# Fitting a helical minibinder to an ASCH domain

This site poses a mixed chemical problem: small hydrophobic patches lie among charges of both signs and exposed backbone groups, and a binder must compensate for the water it displaces from each polar atom. The target is an ASCH domain-containing protein from Actinomycetes, and the binder is a 90-residue helical miniprotein. None of these binders has been made or assayed; all structures and binding effects are predictions.

Target sequence: MAYQETVVIRVNEVNPSWKQKDWLERGHQWWKASAARIIDCAELFVLDAKDRVMAVARVAGVEKDLDEGRGRISIIYREFTTEHELIGKTIRRPGSRNPVVYLRDIEVID

Starting binder: SDEDMEELMALFASFMQLAAEPNLDQEKYERNAAGVLEYLVRLGEQGGDYLDEAKRLKANFAQLSPEEQVAELQRMAAIARQDYEEQQRQ

Backbone model:
Amino acid sequence: MAYQETVVIRVNEVNPSWKQKDWLERGHQWWKASAARIIDCAELFVLDAKDRVMAVARVAGVEKDLDEGRGRISIIYREFTTEHELIGKTIRRPGSRNPVVYLRDIEVID
Amino acid sequence: SDEDMEELMALFASFMQLAAEPNLDQEKYERNAAGVLEYLVRLGEQGGDYLDEAKRLKANFAQLSPEEQVAELQRMAAIARQDYEEQQRQ
């Protein structure tokens, strides 16, 4: 449990009118990603294009798009009943061209 | 392949989590089951002794009761894993 990773997905969007639900709908699918690695994550973070945390949800499963050869992944998530303390904060994301990353520790930088 | 076995086990883990939820999400449950069945067949086509059995399960899956569906996927996933591990010893 203490060493579990968080799957962190950056959406290339900045939208002040979107609620957490909208960010989750936009950010939970369809990604080139490892189902094996995602299924072991406890939480899903969705970031906007400025690396601000816009939504946090529990990972509850994965789906694979069976219609494609390589198959992209959709994350099955469940919303928390209370707002995560990091919503609105900017976090440190490793330099990567992949919008999907995995973090063991979340570092707030603002 | 190692990648296909990893995908099978991940989809199977996801299926078991969905099946255990108090409020079953039927649509996601069915899609996860379809994914597990697809990867059982793919691994069987790669030399698994269970290929014919996996194809029969895939064809008849929707006709099983929910309890039978879970039991059959658990059984077939275990068979596929055991067969794969045996292949790795050779």
């Amino acid at each position: 449990m203490a060493y579990q990773e968080t799957v962190v997905i950056r959406v290339n969007e900045v939208n002040p009118s979107w609620k957490q639900k909208d960010w989750l709908e936009r950010g939970h699918q369809w990604w080139k990603a490892s189902a094996a690695r995602i299924i072991d994550c406890a939480e899903l973070f969705v970031l906007d294009a400025k690396d601000r945390v816009m939504a946090v949800a529990r990972v509850a499963g994965v789906e694979k798009d069976l219609d494609e050869g390589r198959g992209r992944i959709s994350i099955i998530y469940r919303e928390f009943t209370t707002e995560h303390e990091l919503i609105g904060k900017t976090i440190r994301r490793p330099g990567s061209r992949n919008p999907v990353v995995y973090l063991r520790d979340i570092e707030v930088i603002d | 392949s190692d990648e296909d076995m990893e995908e099978l086990m991940a989809l199977f883990a996801s299926f078991m989590q969905l099946a255990a939820e108090p409020n079953l999400d039927q649509e996601k449950y069915e899609r996860n089951a379809a994914g597990v069945l697809e990867y059982l067949v793919r691994l069987g086509e790669q030399g698994g002794d269970y290929l014919d059995e996996a194809k029969r399960l895939k064809a008849n899956f929707a006709q099983l009761s929910p309890e039978e569906q879970v039991a059959e996927l658990q059984r077939m996933a275990a068979i596929a894993r055991q067969d794969y591990e045996e292949q790795q010893r050779q």

Binder helices 1 and 2 and their connecting loop lie against the target's strands, a neighboring helix and a loop. Each variant is built on the best design so far and compared with it.

## 1. Positions 14 and 21

The first variant changes S to Y at position 14 and E to Y at position 21. On binder helix 1, S14 rests against target G61 and hydrogen-bonds to the backbone of target V62; in the binder loop, E21 pairs with target R78.

Predicted binding is sharply reduced, with no reliable placement of the binder. Tyrosine is probably too large for the serine's niche, and a charge pair is sacrificed too.

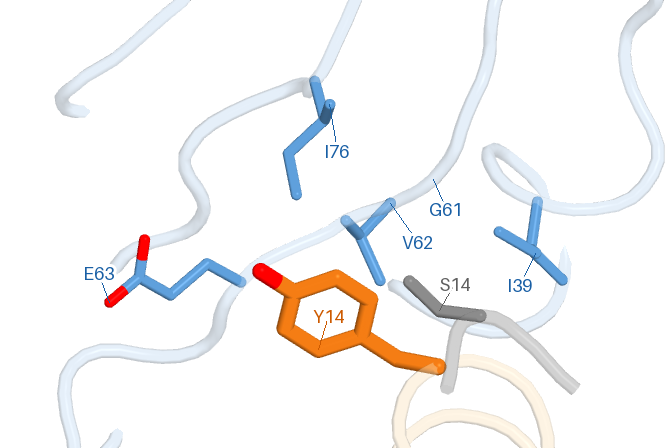
S to Y at position 14 near target G61 and V62, with the old side chain gray, the new one orange and target residues blue. Each close-up shows one of several predicted models, with close polar atoms joined by dashes; the text counts only contacts that most of the models share.

## 2. Positions 7 and 10

Next come E to D at position 7 and A to I at position 10, both on helix 1. The glutamate forms a salt bridge with target K64, and the alanine nestles against target A35 and A36.

The variant ranks far worse, and its binding mode is uncertain. Since aspartate keeps the charge, crowding by isoleucine is the likelier cause.

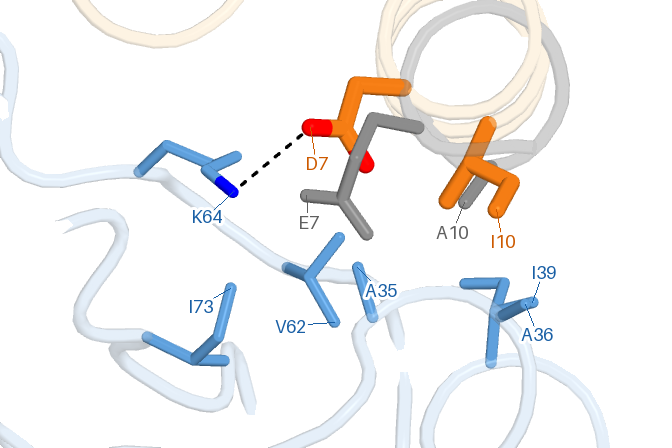
A to I at position 10 and E to D at position 7, with target A35, A36 and K64.

## 3. Positions 7 and 13

Here E to Y at position 7 replaces the partner of target K64, while A to W at position 13 replaces a helix 1 residue that grazes target I39.

Predicted binding falls steeply, and no convincing complex forms. Either the missing salt bridge or the aromatic bulk could be responsible.

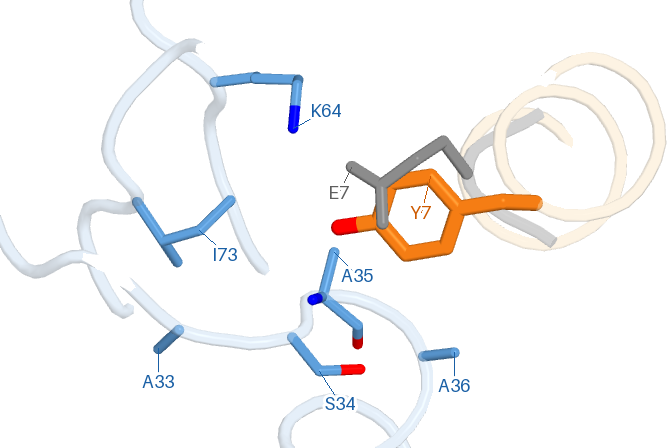
E to Y at position 7, overlaid on the earlier pose near target A35 and K64.

## 4. Positions 17 and 32

The mutations are Q to L at position 17 and N to Y at position 32. The glutamine, on helix 1, brushes target I39, A60 and G61; the asparagine, on helix 2, hydrogen-bonds to the target V62 backbone.

This pair ranks far worse and cannot be placed with confidence. Tyrosine probably cannot reproduce the short amide's hydrogen bond, though leucine may contribute.

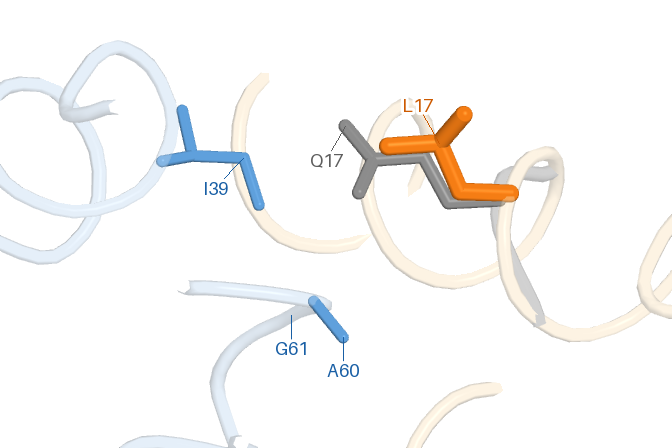
Q to L at position 17, overlaid on the earlier pose beside target I39, A60 and G61.

## 5. Positions 10 and 32

A to E at position 10 alters the contact with target A35 and A36, and N to R at position 32 alters a backbone partner of target V62.

Predicted binding is greatly reduced, leaving no trustworthy contacts to inspect. Both mutations put long, charged groups where space seems limited and shedding water would be costly.

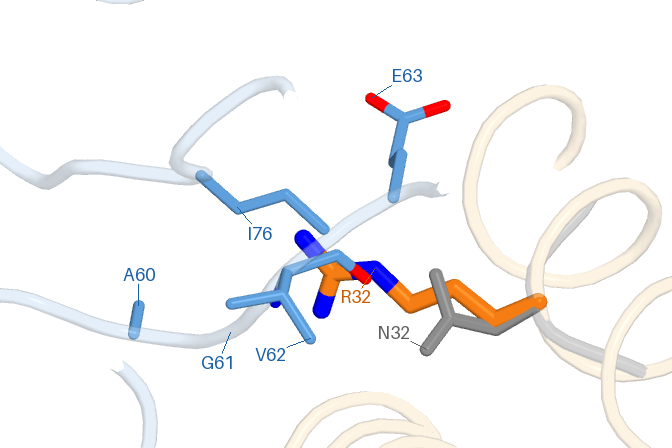
N to R at position 32, overlaid on the earlier pose near target V62, E63 and I76.

## 6. Position 17

A single mutation, Q to R at position 17, replaces the glutamine that skims target I39, A60 and G61.

Predicted binding is greatly improved, making this the best design so far. Arginine lies against target I39 and hydrogen-bonds to its backbone, and binder A10 now meets I39 too. The gain plausibly comes from reach: a long aliphatic stem supplies packing while delivering a donor to the backbone carbonyl.

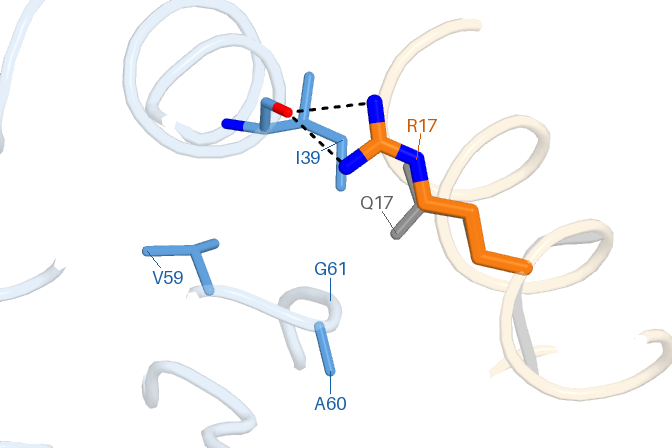
Q to R at position 17, with target I39, A60 and G61.

## 7. Positions 7 and 28

With binder R17 in place, this variant makes E to D at position 7 and K to A at position 28. The glutamate pairs with target K64; the lysine, on helix 2, leans on target I76.

It ranks better, and both mutations are carried forward. Aspartate keeps the salt bridge, while alanine hardly reaches I76. Binder L11 gains packing against target V62 and E63, and binder R31 against E63, although binder A10 leaves target I39. Shorter side chains may let the helices settle differently, but neither mutation can take sole credit. Aspartate's acceptance here further implicates isoleucine in variant 2.

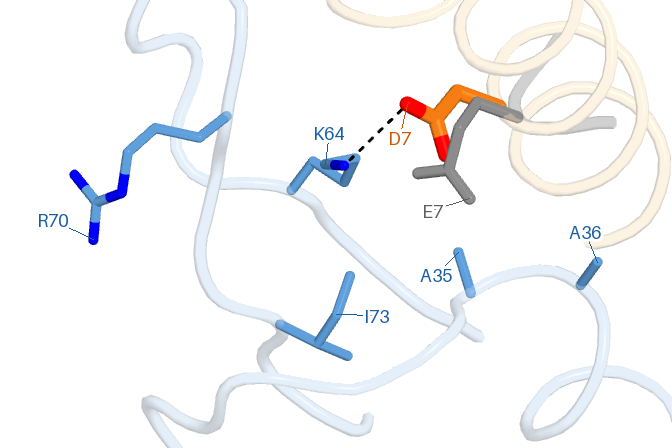
E to D at position 7, with target K64 and R70.

## 8. Positions 10 and 17

A to Q at position 10 accompanies R to K at position 17. The alanine sits against target A35 and A36, and the arginine engages target I39.

The result ranks far worse, with no dependable binding mode. Glutamine may overfill the alanine's space, and lysine, despite its charge, lacks arginine's reach and hydrogen-bonding geometry.

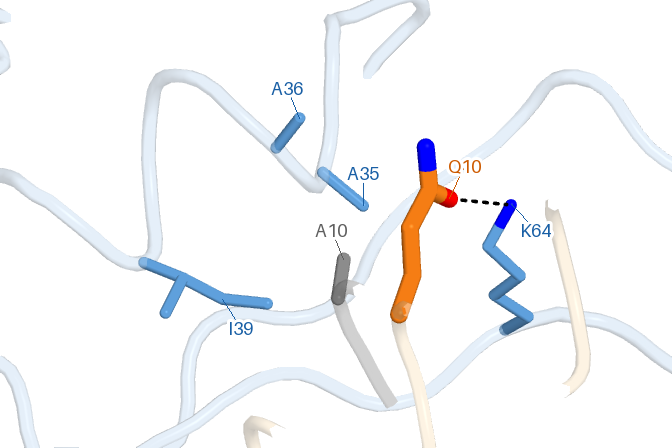
A to Q at position 10, facing target A35, A36 and I39.

## 9. Positions 17 and 32

R to S at position 17 and N to R at position 32 replace residues bonded to the target backbone at I39 and V62, respectively.

Predicted binding drops heavily, and the binder's placement is unresolved. Serine is probably too short for one bond and arginine too long for the other.

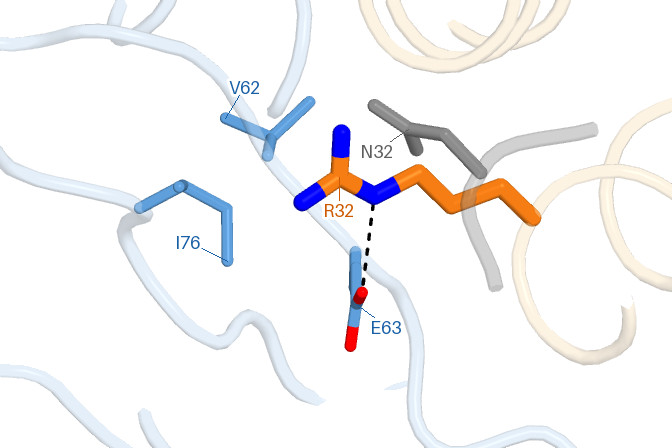
N to R at position 32, beside target V62, E63 and I76.

## 10. Positions 11 and 35

This variant combines L to V at position 11 with G to F at position 35. The leucine, on helix 1, contacts target V62 and E63; the glycine, on helix 2, just reaches target L66.

Predicted binding is essentially unchanged, and neither mutation is kept. Valine only grazes V62, whereas phenylalanine lies across target K64 and L66. Packing gained may offset packing lost.

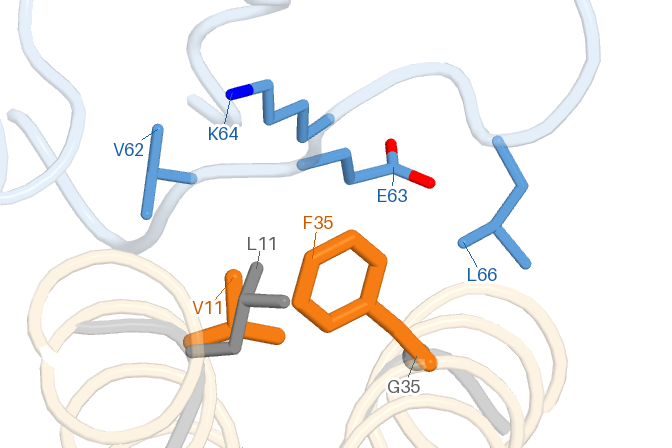
L to V at position 11 and G to F at position 35, with target V62, E63, K64 and L66.

## 11. Positions 13 and 14

The mutations are A to L at position 13 and S to V at position 14. The alanine brushes target I39; the serine fits against target G61 and V62, bonding to the latter's backbone.

The variant ranks far worse. Leucine gains packing with I39, but valine, lacking a hydroxyl, keeps only the G61 contact. Binder A10, L11 and L18 lose their packing with target A36, V62 and I76, respectively, suggesting that helix 1 is unseated.

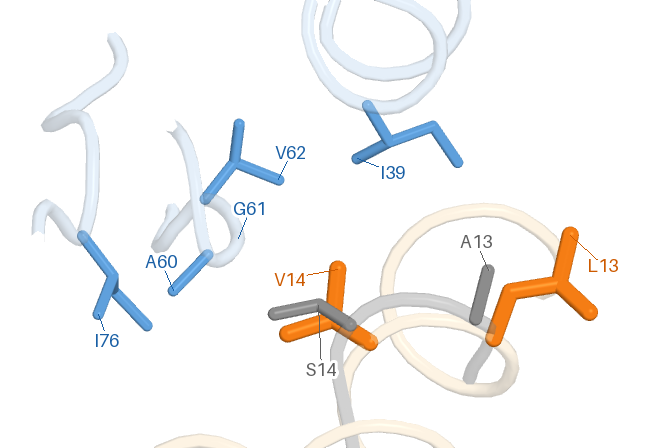
S to V at position 14 and A to L at position 13, near target I39, G61 and V62.

## 12. Positions 21 and 38

E to Y at position 21 replaces a salt-bridge partner of target R78, and E to I at position 38 replaces a helix 2 residue resting on target L66.

Predicted binding is much reduced. Tyrosine lies against R78, but the salt bridges from both binder positions 21 and 25 disappear, and isoleucine scarcely meets L66. Added hydrophobicity apparently cannot repay those losses.

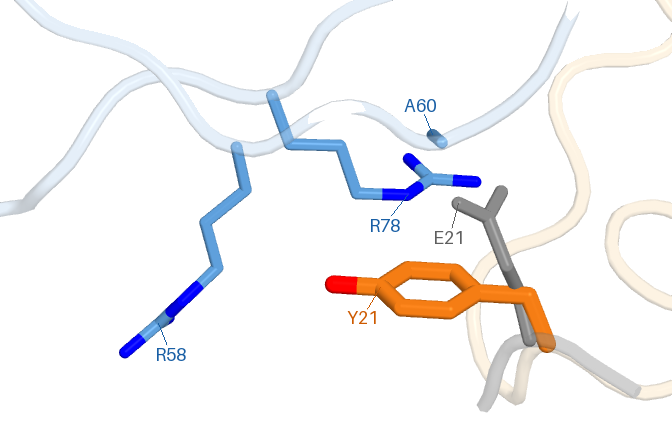
E to Y at position 21, with target R58 and R78.

## 13. Positions 17 and 18

R to W at position 17 comes with L to D at position 18. The arginine bonds to the target I39 backbone, and the neighboring leucine covers target I76.

This ranks far worse. Tryptophan spreads over target I39, A60 and G61 without the hydrogen bond, aspartate finds no lasting partner, and binder D25 loses its bridge to target R78. Both the missing bond and a charge facing a hydrophobic patch probably hurt.

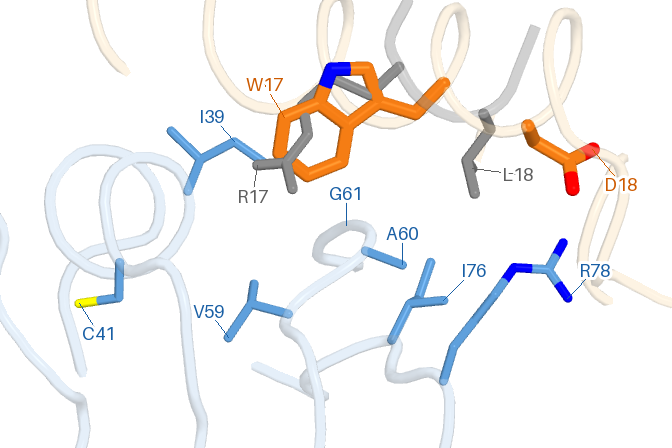
R to W at position 17 and L to D at position 18, with target I39, A60, G61 and I76.

## 14. Position 77

A to V at position 77 changes a helix 4 residue with no persistent target contact.

The ranking is about the same, so alanine stays. Valine also makes no stable contact, which likely explains the indifference.

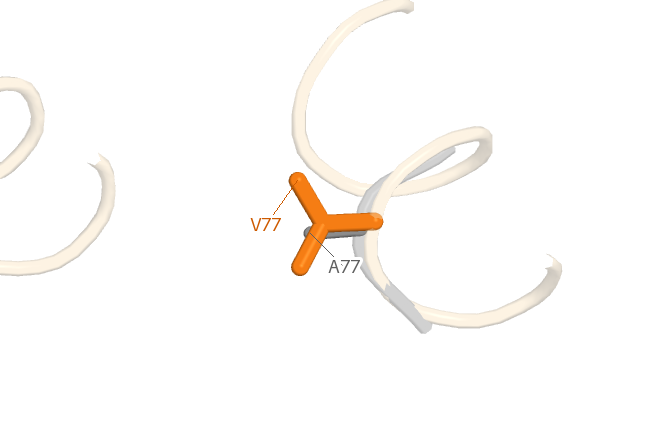
A to V at position 77, with no target residue near enough to show.

## 15. Positions 18 and 39

Here the mutations are L to I at position 18 and Y to L at position 39. The leucine contacts target I76, and the tyrosine, on helix 2, lies against target K64.

Predicted binding is improved, and both enter the best design so far. Binder I18 spans target A60 and I76, while binder L39 turns to target L66. Binder R42 also gains packing and a backbone hydrogen bond with L66. A closer aliphatic fit may explain the gain, though the two contributions cannot be separated.

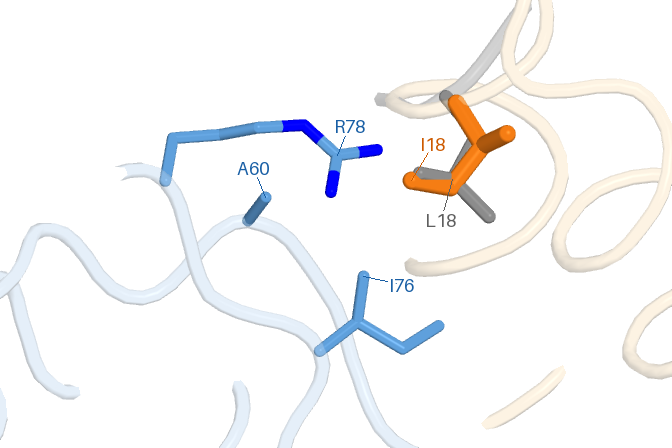
L to I at position 18, with target A60 and I76.

## 16. Positions 25 and 32

D to P at position 25 replaces a loop residue paired with target R78, and N to D at position 32 replaces the amide bonded to the target V62 backbone.

The variant ranks worse. Both new residues touch the target only lightly; binder R42 loses packing with target L66, although binder L11 gains some with target K64. Proline cannot form a salt bridge and aspartate lacks the amide's donor, so either could explain the decline.

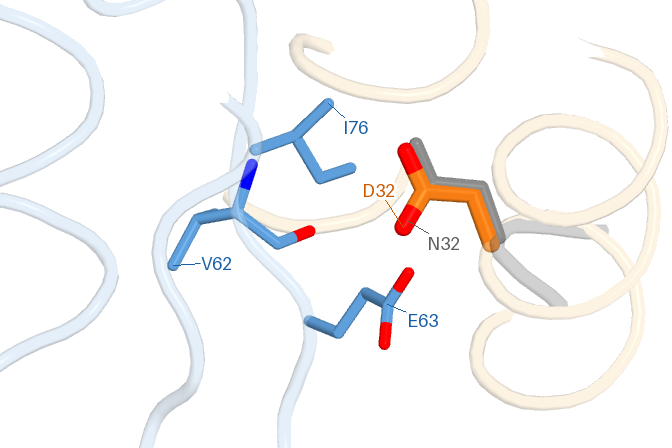
N to D at position 32, near target V62, E63 and I76.

## 17. Positions 20 and 38

A to R at position 20 changes a helix 1 residue without a regular partner, while E to R at position 38 changes one resting on target L66.

Predicted binding is effectively unchanged, and neither is retained. Binder R20 stays unengaged. Binder R38 keeps the L66 contact, bonds to its backbone and pairs with target D67, but binder R42 loses its L66 packing. The contacts do not clearly explain the lack of gain.

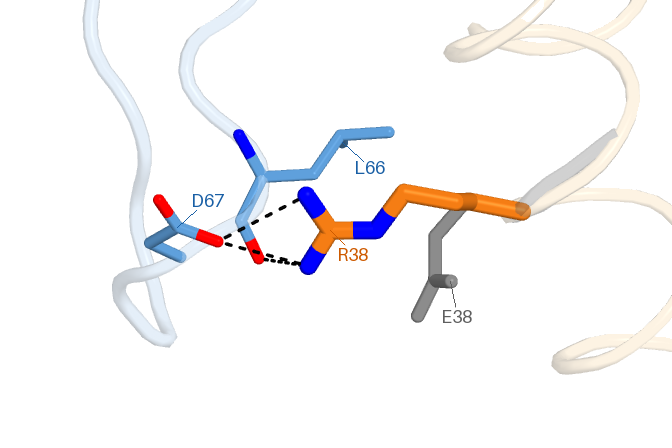
E to R at position 38, with target L66 and D67.

## What this target wants

Variant 15 is the best overall, ranking far better than the start with a confidently predicted interface. It differs from the starting binder in carrying D7, R17, I18, A28 and L39.

Final binder: SDEDMEDLMALFASFMRIAAEPNLDQEAYERNAAGVLELLVRLGEQGGDYLDEAKRLKANFAQLSPEEQVAELQRMAAIARQDYEEQQRQ

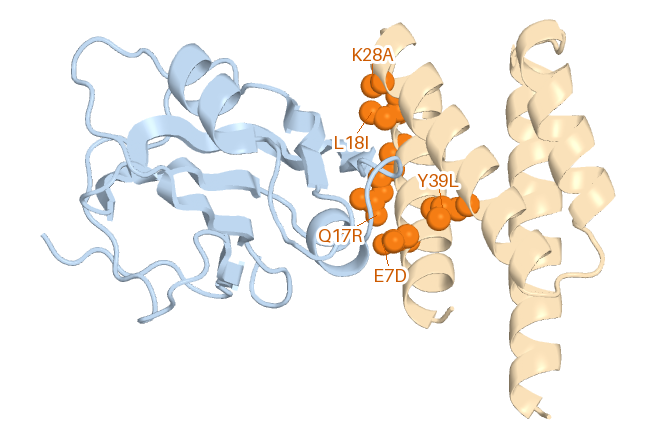
The final complex, with the target pale blue, the binder pale orange and side chains that differ from the start as orange spheres.

The predictions favor side chains sized to hydrogen-bond with the target backbone: binder S14 and N32 at target V62, binder R42 at target L66, and binder R17 at target I39. Of these, R17 alone has its benefit isolated by a single mutation.

Around those bonds, they favor a small residue at binder position 10 and aliphatic packing at positions 11, 18 and 39. Acids at binder positions 3 and 7 meet target K64, those at 21 and 25 meet target R78, and binder R31 complements target E63.

The changes to avoid, judging from paired mutations, are larger residues at positions 10 and 14, replacement of binder R17 or N32, an acid at position 18, and loss of the loop's negative charges. In these models, extra packing does not make up for lost backbone hydrogen bonds.